Scientist: The surface this minibinder covers is a patch of strands and loops, with a little helix, on a Crp/Fnr family transcriptional regulator from Lactobacillales.

The target is: MLAQDKINDLRQFDLFKELDCQTLEQIVPYFTKRLYKRNEVVYATNTEARYFLFVLTGKVKIFRLSELGNEQIIRMIAPMEFTGELALFEGIRKAHAVAMVKSEIYLIENQQFKQLLVDYPQLSLKMIEALSQRLHASEEQSMLLSTCTAKDRLFNFICKEAELVNGHRIFYHEETKRFLAGFLGMSSETLSRSLHQLADEGKIKEQHNHQIEVFC

The 94-residue starting binder, our first baseline, is: GEEEFRETAEEIDERFEALQEKAEAGRERRRRSGYETEAEREERAELQRELASIYLEYQRALAENDDLEDTELYQEFAARSQQRTRENLAILND

Modelled complex:
């Protein structure tokens, strides 16, 4: 792994993109890239948190297991995003993180990352901005779970995520129905019933190849 | 097919059994001693990682074989895997 390759990788993250090349050269040694296989646990709840993580490629799911053994998905981490922030100061993981596909992830020790935030205040401001956006998203989800039926939550999500293709709004789901149910705070059975109800109401039409046409 | 799914399910069952045996032994040690050493805390953390790994593997198996979802084999596997996840969570969080 060449130092220039790490510099090029890190500059793709919003947090680091405005740092000059000399500064990136100074911080690059603190980062180690690791490969994770599909379904490999990146970190687990109630374990010591030594590292802050930046996802370069792939996709990471953050979740907890409820007392009933059901998955409660907190968020998905896309390329160029970070995770591990919940344990940055406390040192103990509060959720599980898993690679959903083959993923490349940069690791930095939490103490070193906190020192970078002190040394480069512009990074701290970007971090605050990112966390504020995450807080807002979490507040919106909490409102939906407390005020909407499972069917309404499903419909609203599908409408929001659907893409316009040739005049039709198409929702693509690459994930299983179980993943979607967990993300929306419902059982797989409730998801299936909700999909059936929405179809009966003419609000969606399930298609082959993981597609749902939606009529908003 | 169905035979490949059955083999995968059996492998996952074996992993659950191995995990549960270790988790139960750890809980019994904690209950008898009334405290947990650093080594025992590390072992419990490793079992939490293993539980998460098994959970992900059985969910993947269900997702990749959803064409079998109406079969008794599939439904029984899903139900017992969920129950074993619950049981091991309770043991490890105790």
């Amino acid at each position: 792994m060449l130092a220039q390759d790490k510099i090029n990788d890190l500059r793709q993250f919003d947090l680091f993109k405005e740092l000059d090349c000399q500064t990136l050269e100074q911080i690059v040694p603190y980062f180690t890239k690791r490969l994770y296989k599909r379904n490999e646990v990146v970190y687990a709840t109630n374990t010591e948190a030594r590292y802050f993580l930046f996802v370069l490629t792939g996709k990471v799911k953050i979740f907890r297991l409820s007392e009933l053994g059901n998955e409660q998905i907190i968020r998905m981490i896309a390329p160029m995003e970070f995770t591990g922030e919940l344990a940055l100061f406390e040192g103990i993981r509060k959720a599980h993180a898993v690679a959903m596909v083959k993923s490349e992830i940069y690791l930095i020790e939490n103490q070193q990352f906190k020192q970078l935030l002190v040394d480069y205040p512009q990074l701290s401001l970007k971090m605050i901005e990112a966390l504020s956006q995450r807080l807002h998203a979490s507040e919106e989800q909490s409102m939906l779970l407390s005020t909407c039926t499972a069917k309404d939550r499903l419909f609203n999500f599908i409408c929001k995520e659907a893409e316009l293709v040739n005049g039709h709004r198409i929702f693509y789901h690459e994930e299983t129905k179980r993943f979607l149910a967990g993300f929306l705070g419902m059982s797989s059975e409730t998801l299936s019933r909700s999909l059936h109800q929405l179809a009966d109401e003419g609000k969606i039409k399930e298609q082959h190849n993981h597609q749902i046409e939606v009529f908003c | 097919g169905e035979e490949e799914f059955r083999e995968t399910a059996e492998e996952i069952d074996e992993r659950f059994e191995a995990l549960q045996e270790k988790a139960e032994a750890g809980r019994e040690r904690r209950r008898r001693s009334g405290y947990e050493t650093e080594a025992e805390r590390e072992e419990r953390a490793e079992l939490q990682r293993e539980l998460a790994s098994i959970y992900l593997e059985y969910q993947r198996a269900l997702a990749e074989n959803d064409d079998l979802e109406d079969t008794e084999l599939y439904q029984e596997f899903a139900a017992r895997s969920q129950q074993r996840t619950r049981e091991n969570l309770a043991i490890l969080n105790d």

Colleague: The structures and binding effects are all model predictions, so experiments might show something different.

Scientist: With p.Gln48Leu+p.Leu56Gln in the binder, does its predicted hold differ?

Colleague: Yes, it loses hold, and no reliable pose emerges. In the baseline's second helix, Gln48 only grazes the target, while Leu56 rests against target Phe63 and Val98. A polar amide may suit that greasy patch poorly, though the changes aren't separated.

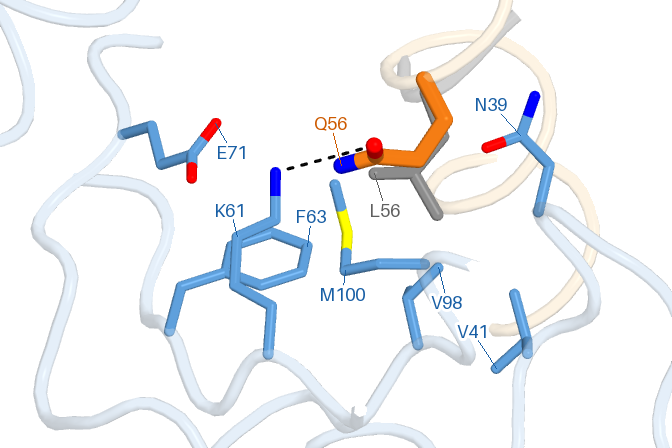
The p.Leu56Gln change near target Phe63 and Val98, with the old side chain gray, the new orange and target residues blue. Throughout, dashed lines are the polar contacts of just the one model drawn; some don't hold up in repeat predictions, and the text doesn't count them.

Scientist: Does p.Glu57Arg+p.Leu62Phe retain less predicted affinity?

Colleague: Yes, less, and its placement is uncertain. In helix 2, Glu57 has no steady partner and Leu62 brushes target Arg178. Added positive charge or bulk might be unwelcome, but such sparse contacts explain little.

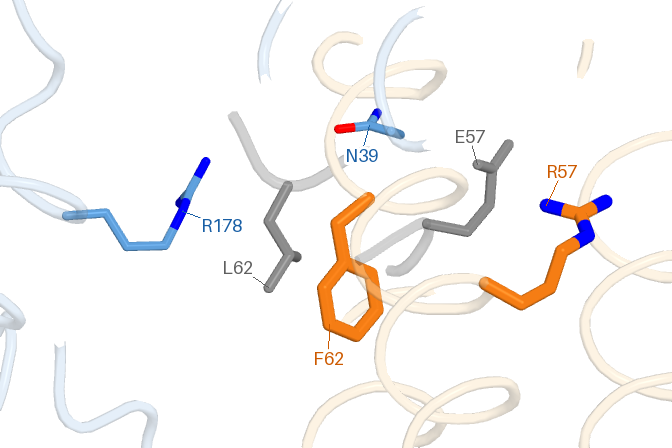
The p.Glu57Arg+p.Leu62Phe changes with target Asn39 and Arg178.

Scientist: Is p.Gln48Ala+p.Gln59Met deleterious to modelled binding?

Colleague: Yes, deleterious, with no dependable pose. These helix 2 glutamines only skim the target, Gln48 around Asn46 and Gln59 at Arg178. Both amides go, but the contacts don't show why that matters.

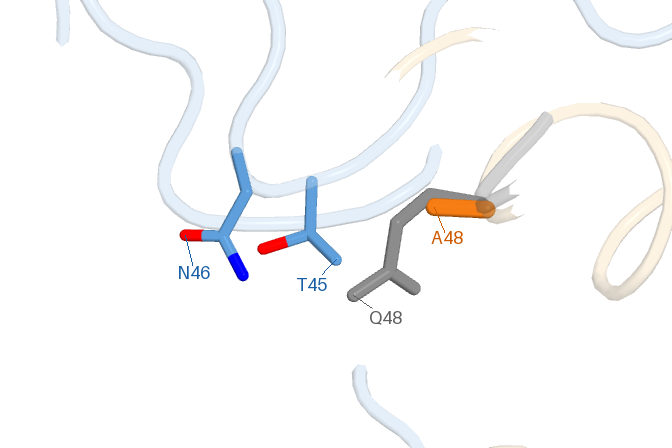
The p.Gln48Ala change, overlaid on the baseline pose, near target Thr45 and Asn46.

Scientist: Does p.Ser53Gln hold on more tightly?

Colleague: Seemingly yes, by prediction, and it becomes the baseline. Ser53, in helix 2, hardly reaches target Val41. The longer glutamine lies against it and hydrogen-bonds to the backbone of target Asn39 and Val41, which probably explains the gain.

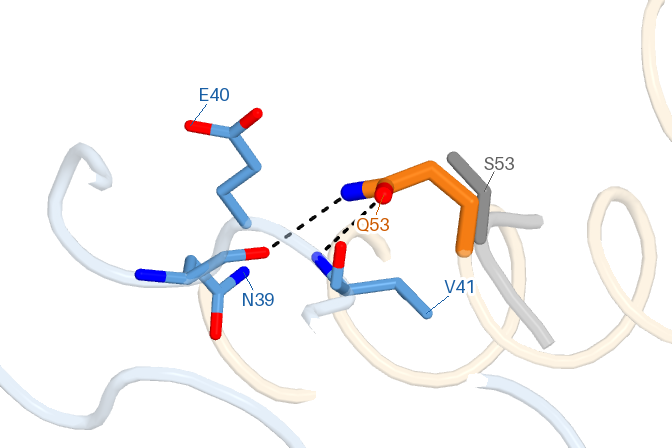
The p.Ser53Gln change beside target Asn39, Glu40 and Val41.

Scientist: Would p.Ala52Ser+p.Leu62Ile bind more weakly or more strongly?

Colleague: Far more weakly, the model predicts, without settling on a pose. Binder Ala52 sits against target His96, and Leu62 grazes target Thr176 and Arg178. A hydroxyl may be awkward in that packing, or isoleucine's branching may strain helix 2.

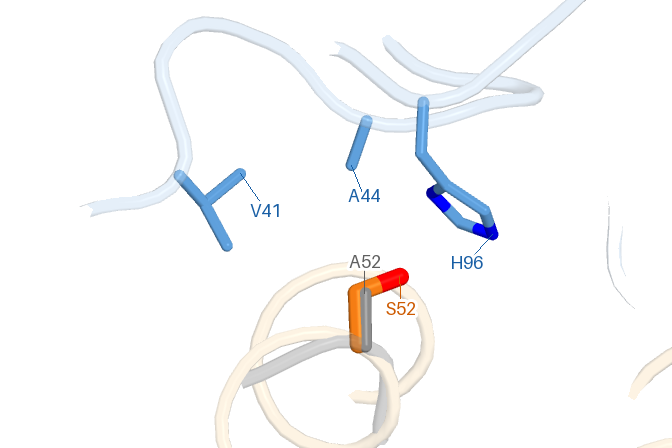
The p.Ala52Ser change, overlaid on the baseline pose, near target Val41, Ala44 and His96.

Scientist: Does p.Leu62Tyr alone alter the predicted hold?

Colleague: Yes, it loses a great deal, and the binder can't be reliably placed. Leucine's faint contact with target Thr176 and Arg178 hardly explains that; perhaps a large ring doesn't fit.

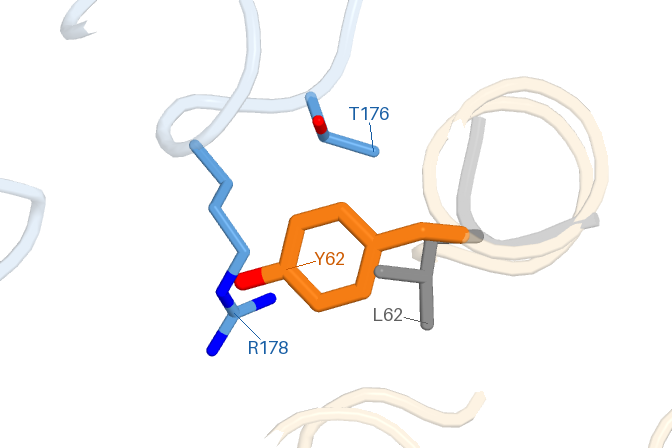
The p.Leu62Tyr change, overlaid on the baseline pose, near target Thr176 and Arg178.

Scientist: Does p.Leu56Lys+p.Arg86Ile retain less computed affinity?

Colleague: Yes, far less, with no trustworthy pose. Lysine brings a charge to where Leu56 meets target Phe63 and Val98, which is plausibly costly. But Arg86, in helix 3, leans on target Leu68, so replacing it may matter too.

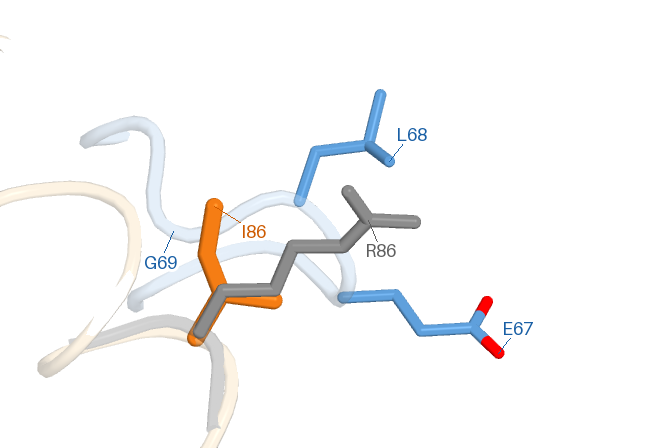
The p.Arg86Ile change, overlaid on the baseline pose, near target Glu67, Leu68 and Gly69.

Scientist: Is p.Arg49Phe+p.Ala63Asp deleterious?

Colleague: No, it's predicted to be advantageous, and both helix 2 changes carry forward. Phe49 keeps arginine's contacts with target Val41 and Ala44 and adds Tyr43 and Thr47. Where alanine just brushes target Thr176, Asp63 packs against it and forms a salt bridge with target Arg178. The ring, the charge pair or both could be responsible.

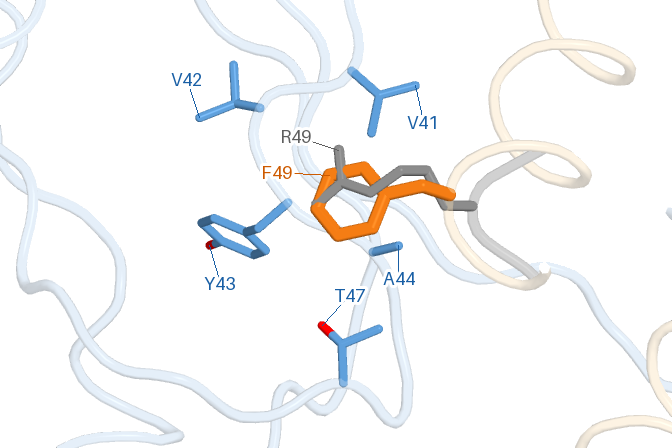
The p.Arg49Phe change among target Val41, Tyr43, Ala44 and Thr47.

Scientist: Does p.Leu62Glu+p.Gln82Phe grip more tightly?

Colleague: Seemingly not; its predicted grip loosens greatly and its pose is unresolved. Gln82, in helix 3, hydrogen-bonds to target Asn70 and the Leu68 backbone, which a phenyl ring cannot do. Putting an acid at binder position 62, near target Arg178, evidently doesn't rescue the pair.

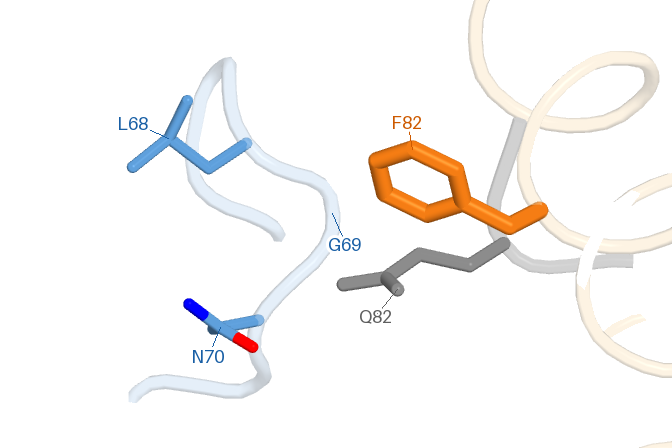
The p.Gln82Phe change beside target Leu68, Gly69 and Asn70.

Scientist: Would p.Tyr55Leu+p.Asp63Thr be weaker or stronger?

Colleague: Much weaker is the expectation, with no clear pose. Tyr55, in helix 2, lies against target Phe63, Leu65 and Glu71, hydrogen-bonding to the last. Leucine lacks both ring and hydroxyl, while threonine lacks the charge that pairs with target Arg178. Either loss could hurt.

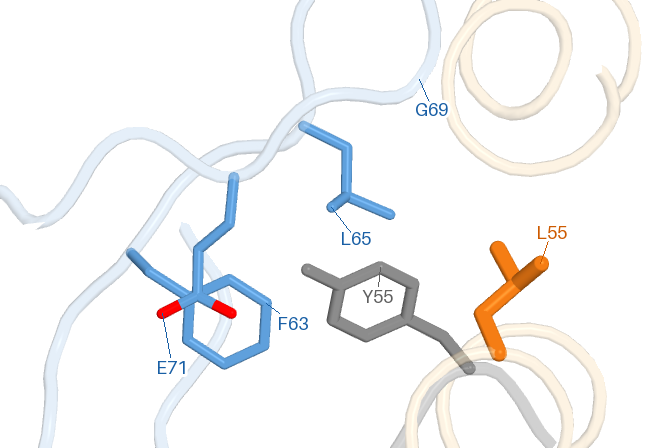
The p.Tyr55Leu change, overlaid on the baseline pose, near target Phe63, Leu65 and Glu71.

Scientist: If we swap in p.Tyr55Asn+p.Gln82His, does the modelled hold differ?

Colleague: Yes, it falls sharply, leaving the placement in doubt. Asparagine is probably too small to cover target Phe63 and Leu65 as tyrosine does, and histidine may miss glutamine's hydrogen bonds to target Leu68 and Asn70.

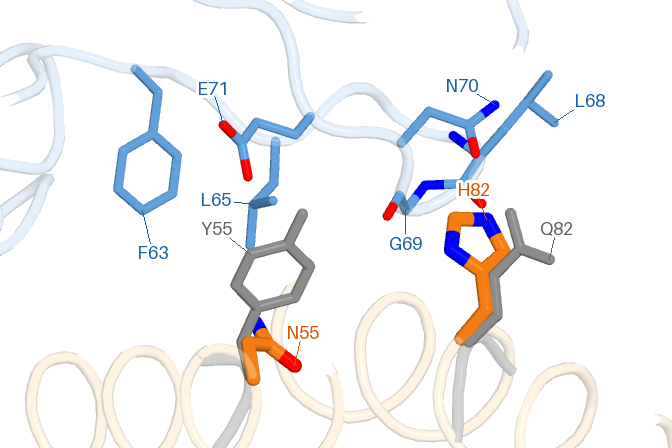
The p.Tyr55Asn+p.Gln82His changes, overlaid on the baseline pose, near target Phe63, Leu65, Asn70 and Glu71.

Scientist: Does p.Gln53Phe+p.Asn93Ile retain less predicted affinity?

Colleague: Yes, much less, and no pose is convincing. Gln53 hydrogen-bonds to the target backbone at Asn39 and Val41, and Asn93, in helix 3, to target Asn46. Neither hydrophobic replacement can supply those bonds, a likely reason for the drop.

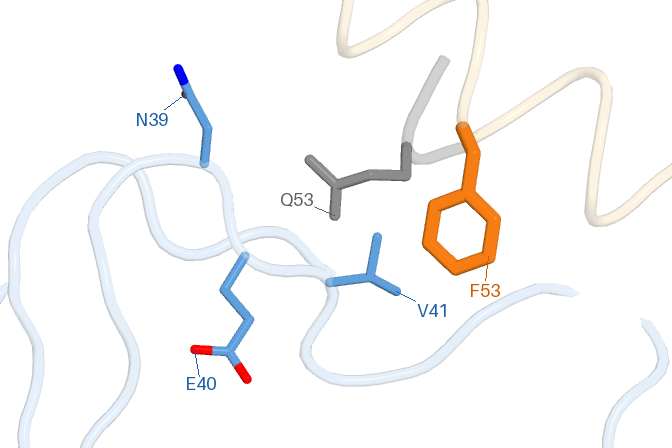
The p.Gln53Phe change beside target Asn39, Glu40 and Val41.

Scientist: Is p.Gln48Glu deleterious?

Colleague: No, it's predicted to be about neutral, so the baseline keeps Gln48. Glutamate trades contact with target Thr47 for packing and a hydrogen bond at Asn46. Binder Phe49 and Ala52 lose some packing, possibly offsetting that bond.

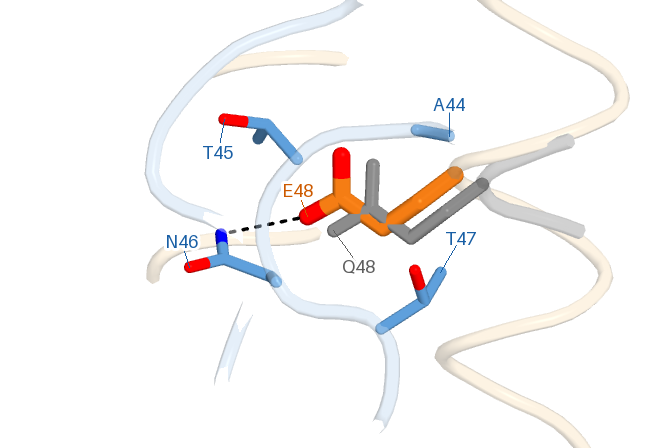
The p.Gln48Glu change near target Asn46 and Thr47.

Scientist: Does p.Gln53Glu+p.Arg86Glu hold on more tightly?

Colleague: Seemingly not; the computed grip loosens. Glu53 still touches target Val41 but loses the backbone hydrogen bonds, presumably because a carboxylate has no hydrogen to donate. Glu86 keeps contact with target Glu67 and Leu68, but puts acid beside acid.

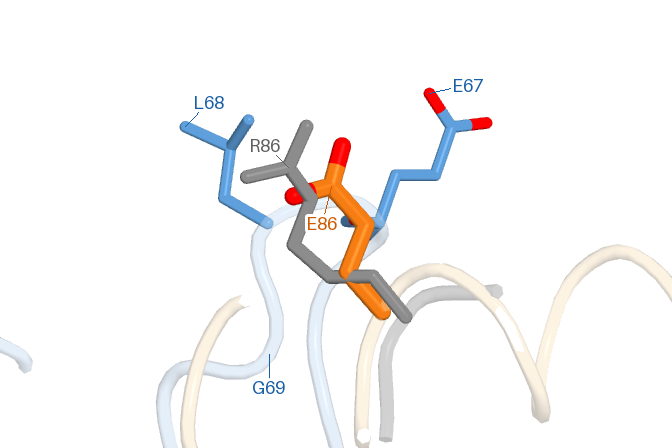
The p.Arg86Glu change beside target Glu67, Leu68 and Gly69.

Scientist: Would p.Ala45Asn+p.Leu56Val bind more weakly or more strongly?

Colleague: More strongly, the model suggests, making this the baseline. Asn45, in helix 2, touches target Thr47 just as alanine does. Val56 stays against target Val98 and trades Phe63 for Asn39. A smaller hydrophobic group may fit better, though neither change is isolated.

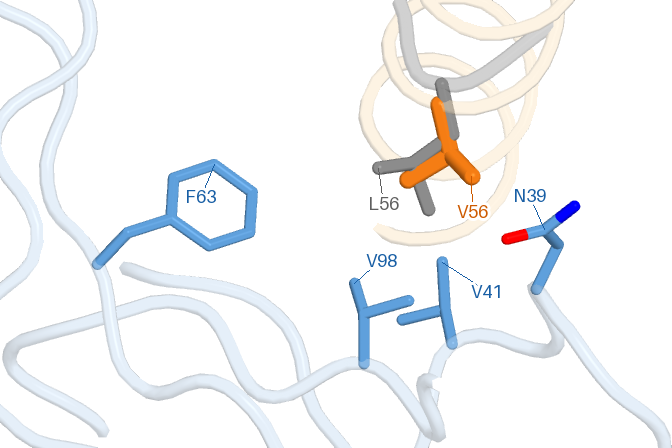
The p.Leu56Val change among target Asn39, Val41, Phe63 and Val98.

Scientist: Does p.Gln48His+p.Arg86His alter the predicted hold?

Colleague: Yes, it loses hold. His48 keeps target Thr47 and adds Asn46. His86 gains a hydrogen bond to the target Glu67 backbone but loses arginine's contacts with Leu68 and Gly69. Reach along that turn may matter more than the added bond.

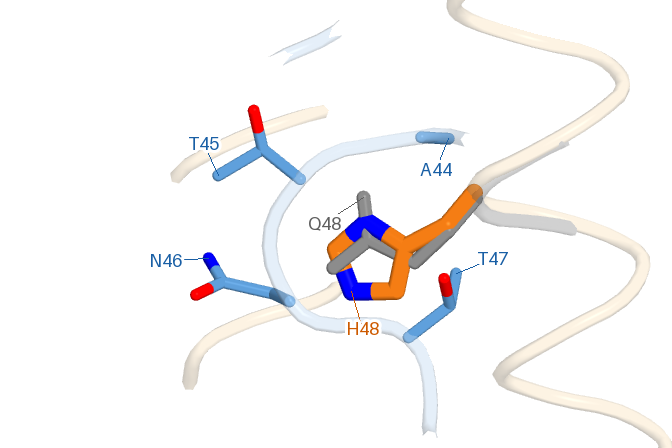
The p.Gln48His change near target Asn46 and Thr47.

Scientist: Does p.Asn45Ala+p.Leu89Ile retain less computed affinity?

Colleague: No, it has more, and both changes stay. The restored Ala45 still meets target Thr47, and Ile89, in helix 3, meets target Leu65 as leucine does. Binder Gln82 loses its touch on target Gly69, so the contacts don't explain the gain.

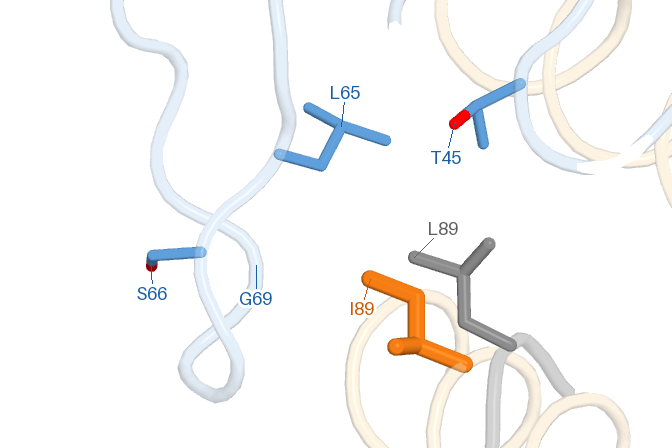
The p.Leu89Ile change near target Leu65 and Ser66.

Scientist: Which design is best overall?

Colleague: That one, predicted to bind far better than the start. It carries p.Arg49Phe+p.Ser53Gln+p.Leu56Val+p.Ala63Asp+p.Leu89Ile.

Its sequence is: GEEEFRETAEEIDERFEALQEKAEAGRERRRRSGYETEAEREERAELQFELAQIYVEYQRALDENDDLEDTELYQEFAARSQQRTRENIAILND

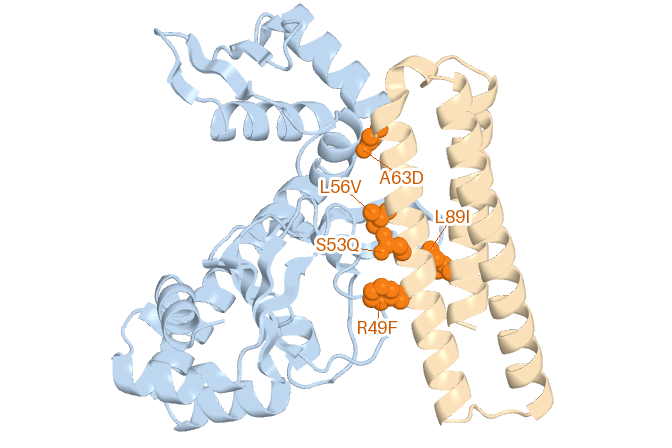
The whole final complex, target pale blue and binder pale orange, with side chains that differ from the start as orange spheres.

Scientist: So what does this target want from a binder?

Colleague: The predictions favor a hydrophobic center: binder Tyr55 and Val56 over target Phe63, Leu65 and Val98, Ile89 against Leu65, a small Ala52 against His96, and Phe49 on Val41 and Ala44. Around it they favor polar partners: binder Gln53 for the target backbone at Asn39 and Val41, Gln82 for Leu68 and Asn70, Asn93 for Asn46, and Asp63 for Arg178, with a long Arg86 along Leu68.

They disfavor polar or charged residues at binder position 56, losing the ring at 55 or the amides at 53 and 82, and replacing Leu62. Most of that rests on paired changes; the clearest single lessons are to use glutamine at 53 and avoid tyrosine at 62.